Substitutions in a minibinder against peptide deformylase

The target was a peptide deformylase from Gammaproteobacteria: MPVIWFKTRNGVGIAAPQVYISKRVIIVASRPNPRYPDAPEMNAVVMVNPEILEFSSETCLGEEGCLSVPDERGQVERAEMVKVKYLTLQGEAVETIFHGFPARIVQHEVDHLNGILFVERIS

The starting binder had 64 residues: SNLSLEERKRIVRETLEENGYTDVSEEEIEELARQAKEYARYDFGASEEFAAEAAAFFAILAMA

In silico complex, binder last:
Amino acid sequence: MPVIWFKTRNGVGIAAPQVYISKRVIIVASRPNPRYPDAPEMNAVVMVNPEILEFSSETCLGEEGCLSVPDERGQVERAEMVKVKYLTLQGEAVETIFHGFPARIVQHEVDHLNGILFVERIS
Amino acid sequence: SNLSLEERKRIVRETLEENGYTDVSEEEIEELARQAKEYARYDFGASEEFAAEAAAFFAILAMA
């Protein structure tokens, strides 16, 4: 099984369709970087067929931008916590709770799998 | 910064090789590198290097 470890710190998440791989897979890999210096450090997580089971009622505003909307950035309100069900690389079904910036990344990348762009969520 | 095609191919190849995938055709490596280029404006301001590494990782997962 591959070990998902990015050499560059200049990236925090991506969905497979963004590189023309038609699979419901995302990678969440929050690490401090020049654009998000306060991003919490985490091991990269690969999520196969991720499904958000729960969104907290508490939300946070944060700046987002993505490939599908060039030159657009905006403050997007996301749930502060999400509970996510997914398969690991080994095919194990797991549920994980994410908070804060990692939770934002999960919500953003899952939206890509469902064809939803962040501009649809700007208030 | 804008990476050349050859630089993107190098990153893809290195990522594949480091994970034990050494028999991937030059044509597939080039395809992945071109795909990563089109996503230069990635989520949360991700770099072209990150996209090239990600393309390689997703390709590995698709082969599994």

The site combined the target's N-terminal stretch, a largely nonpolar patch around Ile14, and a helix bearing His108, Glu109 and His112. The binder met it with three helices and the loop joining the second to the third. All structures and binding outcomes here were computed, and none was measured. Each candidate was compared with the parent sequence, meaning the best design up to that point.

Candidate 1. Y39N/A55L changed binder Tyr39, which hydrogen-bonded to the target's Gln18 backbone and lay against Val19, Tyr20 and Leu67, and Ala55, which touched target Val19. Predicted affinity was far lower, and no reliable complex emerged. Lost aromatic packing or crowding by leucine could have been responsible.

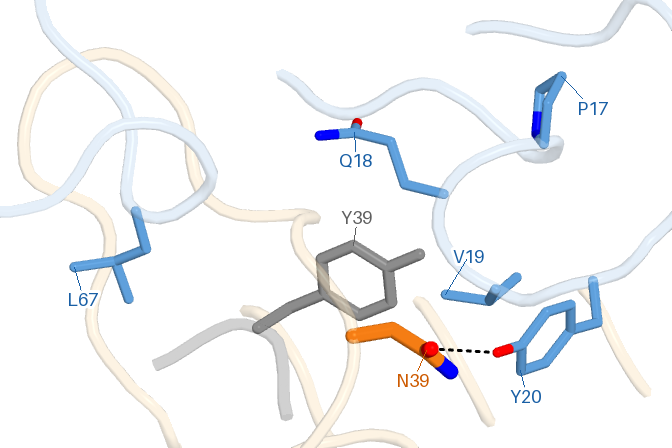
Y39N near target Gln18, Val19 and Tyr20, with the old side chain gray, the new one orange and target residues blue. Here and below, any dashes link polar atoms that lie close in one sampled model; the text follows the consensus of the predictions, so the two can differ.

Candidate 2. A51I enlarged a third-helix alanine that only grazed target Val19. Predicted affinity was higher, and this became the parent sequence. Ile51 packed against target Ile14, suggesting that its branched hydrocarbon filled nonpolar space that alanine had left open. Binder Tyr42 also gained contact with target Cys66, while binder Tyr39 lost target Val19.

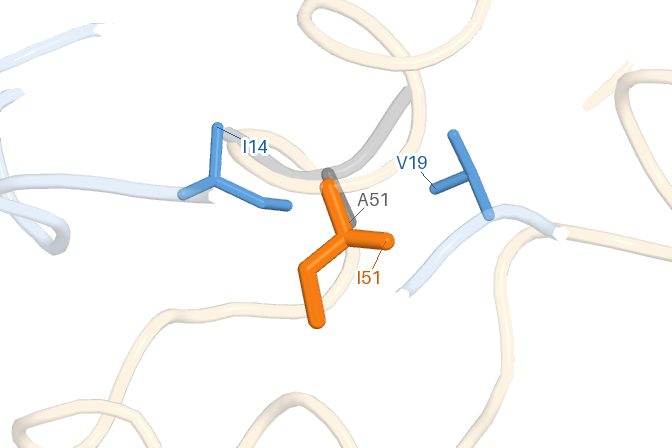
A51I with target Ile14 and Val19.

Candidate 3. L32T/F44Y altered binder Leu32, which had no stable target contact, and loop residue Phe44, which nestled among target Val12, Tyr36, Phe101, Ile105 and His108. Predicted affinity fell sharply, with no dependable pose. The pocket may have resisted a hydroxyl, or threonine may have weakened the binder's second helix.

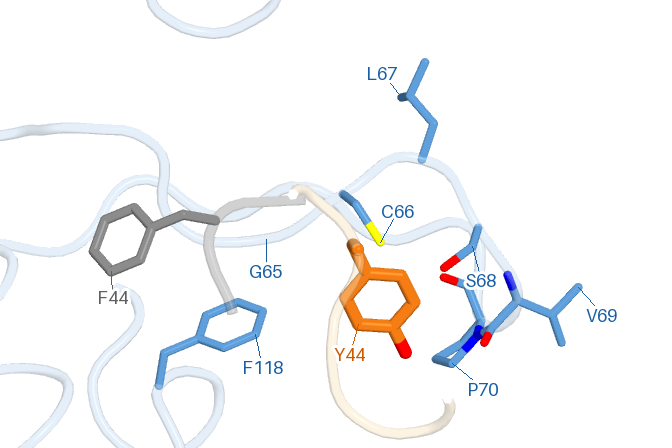
F44Y, overlaid on the parent's pose, with target Gly65 through Pro70.

Candidate 4. A46Q lengthened a loop alanine that brushed target Asn10 and Gly11. The result was much lower predicted affinity. Gln46 hydrogen-bonded to the target's Gly13 backbone, and binder Glu38 and Ser47 gained contacts, so the contacts did not explain the loss. Fitting a longer side chain may have strained the loop.

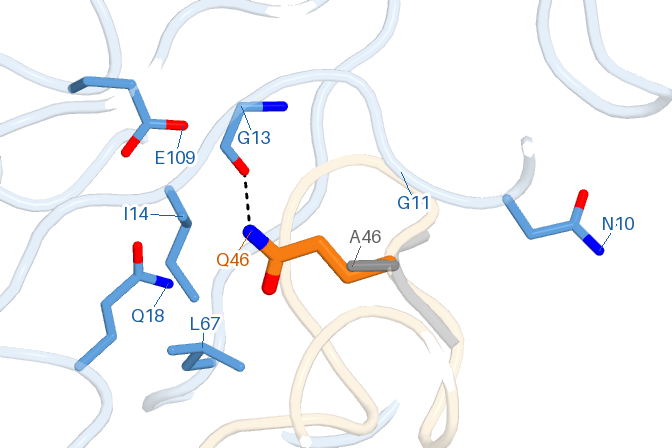
A46Q with target Asn10, Gly11 and Gly13.

Candidate 5. Y42W/I60V replaced binder Tyr42, which rested on target Cys66, and Ile60, which rested on target Pro2. Predicted affinity dropped steeply, and the binder could not be placed reliably. Tryptophan may have been too bulky, or valine too short.

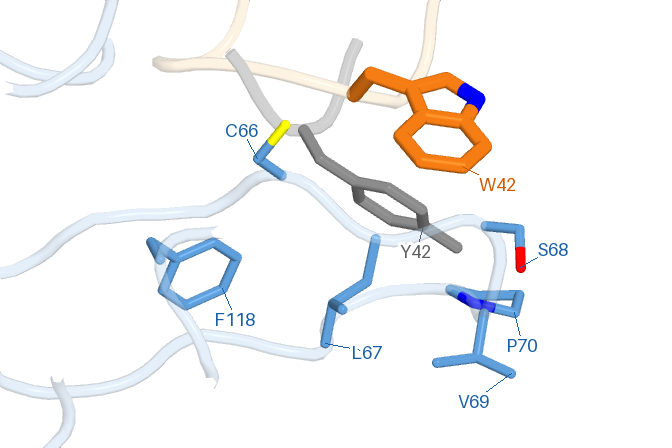
Y42W with target Cys66, Leu67 and Ser68.

Candidate 6. E53K reversed the charge of a third-helix glutamate that lay against target Phe6 and Lys7 and hydrogen-bonded to the backbone of Lys7 and Thr8. This gave far lower predicted affinity and no credible pose. A lysine side chain cannot accept hydrogen bonds from backbone amides, and target Lys7 probably repelled it.

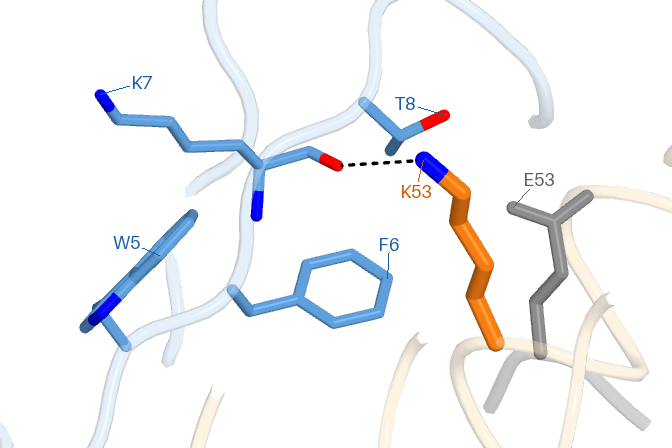
E53K with target Phe6, Lys7 and Thr8.

Candidate 7. D43G/F57Y changed binder Asp43, which hydrogen-bonded to target Gln18 and His108 but sat near the like-charged Glu109, and Phe57, which covered target Ile4, Trp5 and Phe6. Predicted affinity rose, and both substitutions joined A51I in the parent sequence. Gly43 bonded to target His108 through its backbone. Tyr57 kept the ring's packing, reached target Pro2 and hydrogen-bonded to the target's Trp5 backbone. Binder Arg41 and Tyr42 gained backbone hydrogen bonds to target His112 and Ala15, respectively, while contacts with target Val19 and Cys66 were lost. Relief of charge repulsion, a more flexible loop and the new hydroxyl could each have helped, but neither substitution was tested alone.

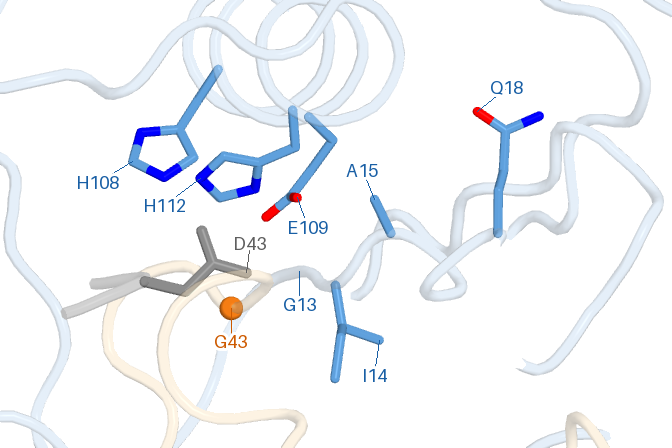
D43G with target Gln18, His108, Glu109 and His112.

Candidate 8. E26D/Q35K combined changes at binder Glu26, which had no persistent target contact, and Gln35, which leaned on target Tyr20. Predicted affinity was much lower, and the pose was uncertain. Aspartate's poorer helix propensity or altered packing on Tyr20 may have contributed.

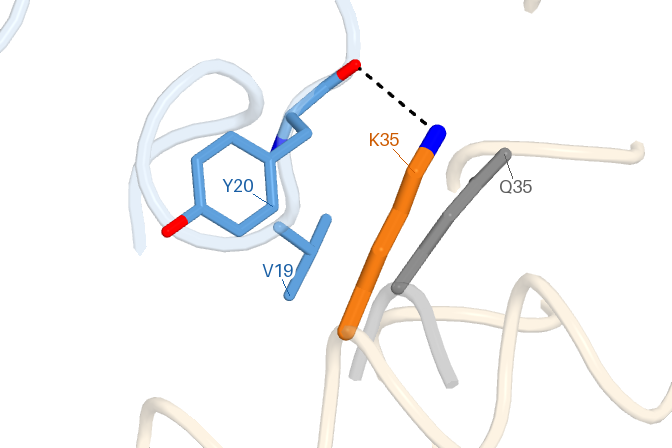
Q35K with target Val19 and Tyr20.

Candidate 9. R41E reversed the charge of binder Arg41, whose backbone hydrogen-bonded to target His112. A large fall in predicted affinity followed. Glu41 lay against target Cys66 instead, binder Tyr42 lost its own bond to His112, and binder Tyr57 and Leu61 left target Pro2. Such distant losses suggested that the binder had shifted, perhaps because an acid was unwelcome near the target's acidic residues.

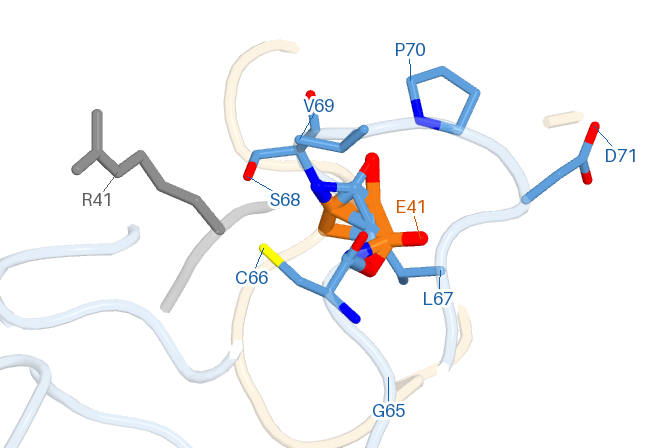
R41E with target Gly65 through Asp71.

Candidate 10. Y39F/A46L removed the hydroxyl from binder Tyr39, now against target Pro17 and Tyr20, and enlarged Ala46, now paired backbone to backbone with target Ser68. Predicted affinity was far lower, with no trustworthy pose. Crowding at position 46 would fit the glutamine result, although Y39F could also have contributed.

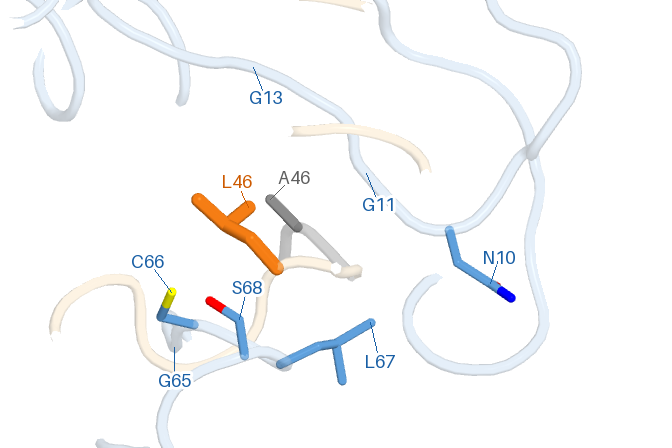
A46L, overlaid on the parent's pose, with target Asn10, Gly11 and Ser68.

Candidate 11. E18L/A64L replaced binder Glu18, which formed a salt bridge with target Lys7, and the terminal Ala64, which touched target Met1. Predicted affinity declined steeply, and no convincing complex formed. Leucine could not keep the salt bridge, but the terminal substitution remained another possible cause.

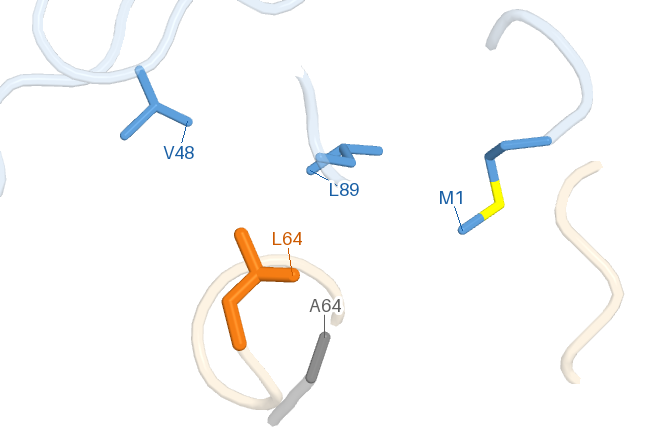
A64L with target Met1, Val48 and Leu89.

Candidate 12. A46F put an aromatic ring on the loop alanine whose backbone bonded to target Ser68. The candidate had much lower predicted affinity and lacked a reliable pose. Together with the glutamine and leucine results, this suggested little room for a larger side chain, whatever its polarity.

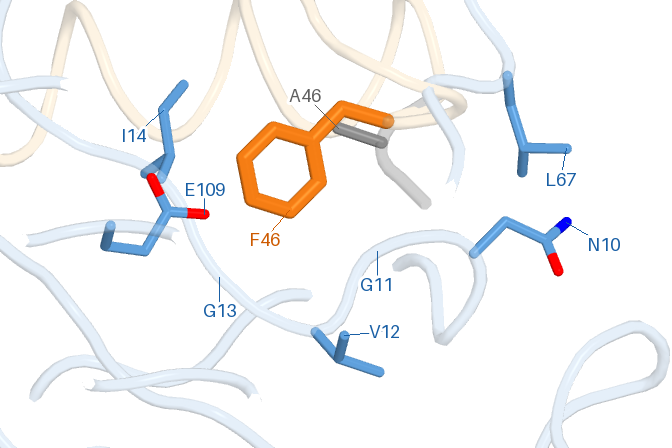
A46F, overlaid on the parent's pose, with target Asn10 through Ile14.

Candidate 13. F58R replaced a third-helix ring that packed against target Ile14, Ala15, Ala16, Ile21 and Ile27. Predicted affinity fell a long way, leaving the pose unresolved. Arginine probably lost the ring's fit while forcing a charge into nonpolar surroundings.

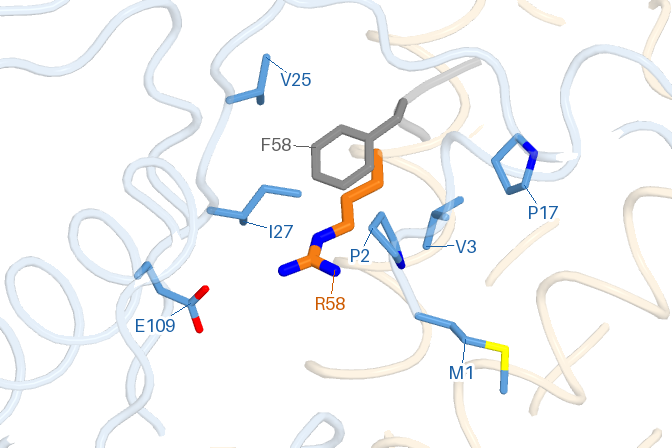
F58R with target Pro17, Val25 and Ile27.

Candidate 14. F50N exchanged binder Phe50, which lay among target Phe6, Thr8, Asn10, Gly11, Gly13 and Ile14, for a small amide. Predicted affinity was far lower, and placement was unreliable. Asparagine likely covered too little of this surface.

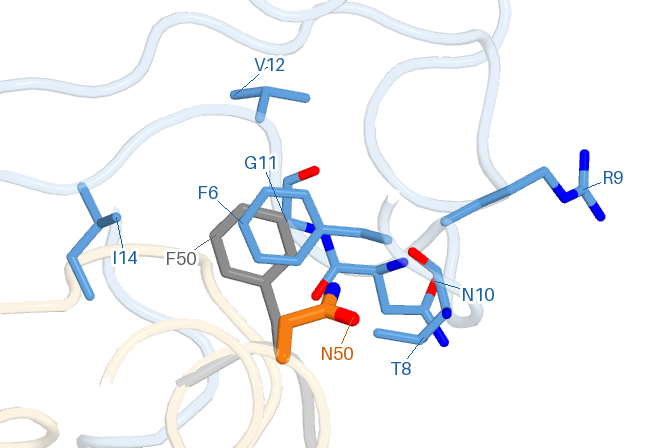
F50N, overlaid on the parent's pose, with target Phe6, Thr8 and Ile14.

Candidate 15. F50S put serine in place of the same ring between target Phe6 and Ile14. Again predicted affinity dropped sharply, without a dependable pose. Both results pointed to a need for nonpolar bulk, though they did not separate size from polarity.

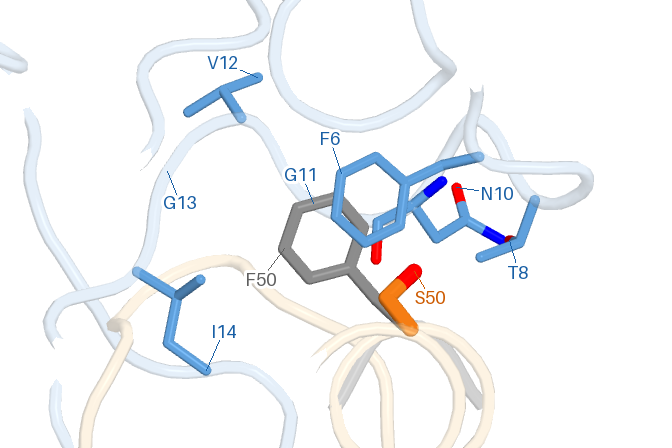
F50S, overlaid on the parent's pose, with target Phe6, Gly13 and Ile14.

Candidate 16. E27D/R41E shortened binder Glu27, which made no lasting target contact, and replaced Arg41, whose backbone bonded to target His112. The pair gave much lower predicted affinity and no credible complex. R41E had caused a large loss alone, so the effect of E27D remained unknown.

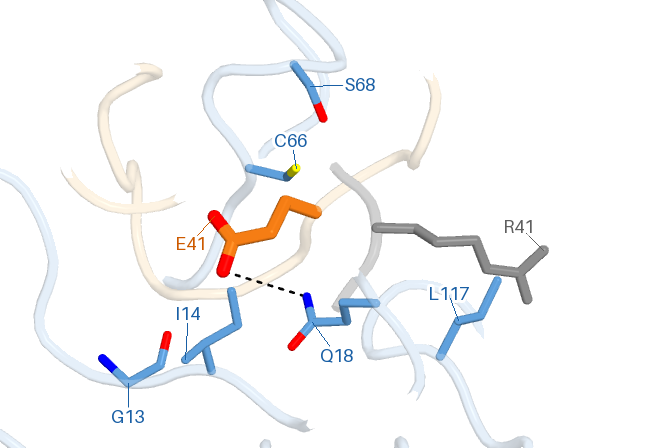
R41E with target Cys66, Ser68 and Leu117.

Candidate 17. Q35K/R41E changed binder Gln35, against target Tyr20, and Arg41, beside target His112. Predicted affinity was far below the parent's, and the pose was doubtful. The lysine preserved the binder's net charge only in part and did not rescue R41E; Q35K itself was never isolated.

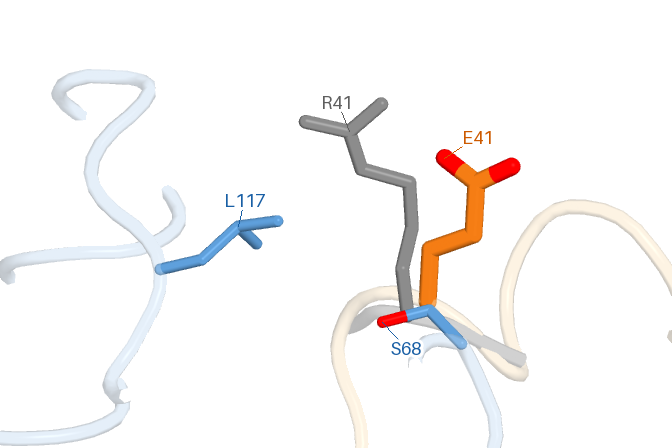
R41E with target Ser68 and Leu117.

Candidate 18. E18V/E38V removed two binder carboxylates: Glu18 had paired with target Lys7, and Glu38 had hydrogen-bonded to target Tyr20. Predicted affinity fell steeply, with no reliable placement. Valine could make neither interaction and suits helices less well, so either substitution might have been responsible.

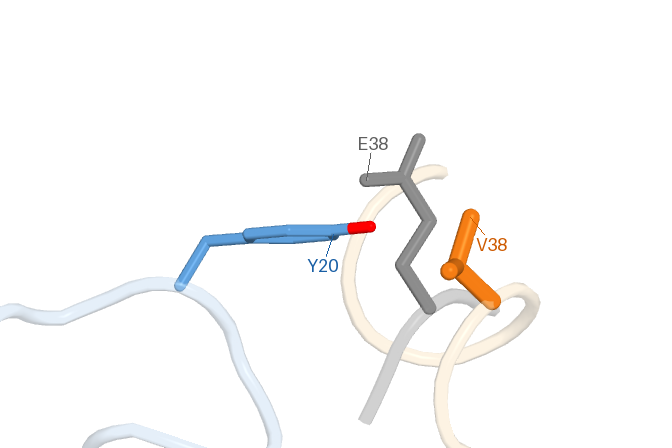
E38V with target Tyr20.

The best design was candidate 7, carrying D43G/A51I/F57Y. Its predicted affinity was far higher than the starting binder's, and its interface was modelled with confidence.

Its sequence was: SNLSLEERKRIVRETLEENGYTDVSEEEIEELARQAKEYARYGFGASEEFIAEAAAYFAILAMA

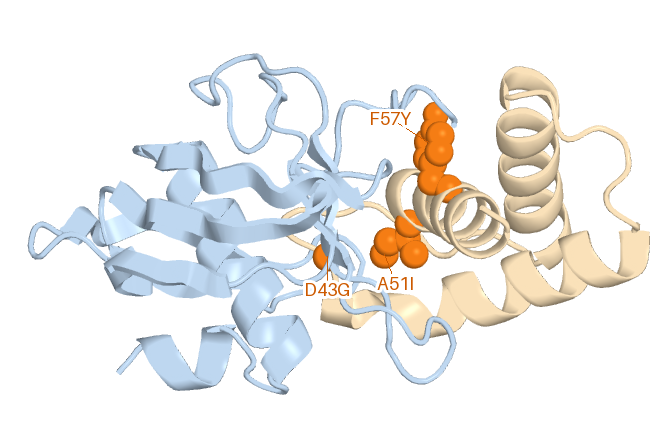
The final complex, with the target pale blue, the binder pale orange and side chains differing from the start shown as orange spheres.

The predictions favored nonpolar bulk around target Ile14, supplied by binder Phe50, Ile51 and Phe58. They also favored an acidic binder Glu53 beside the target's Lys7 and Thr8 backbone, and retention of binder Arg41. Binder Phe44 filled the pocket by target Phe101 and Ile105, with the small Gly43, Gly45 and Ala46 around it making backbone hydrogen bonds. Binder Tyr57 provided a ring and a hydrogen bond along the target's N-terminal stretch, although its benefit was seen only together with Gly43. Evidence for keeping binder Glu18, Glu38, Tyr39, Tyr42 and Phe44 was weaker, since each was changed only in a pair. The clearest things to avoid, by prediction, were bulk at binder position 46, small polar residues at 50, arginine at 58, and charge reversal at 41 or 53.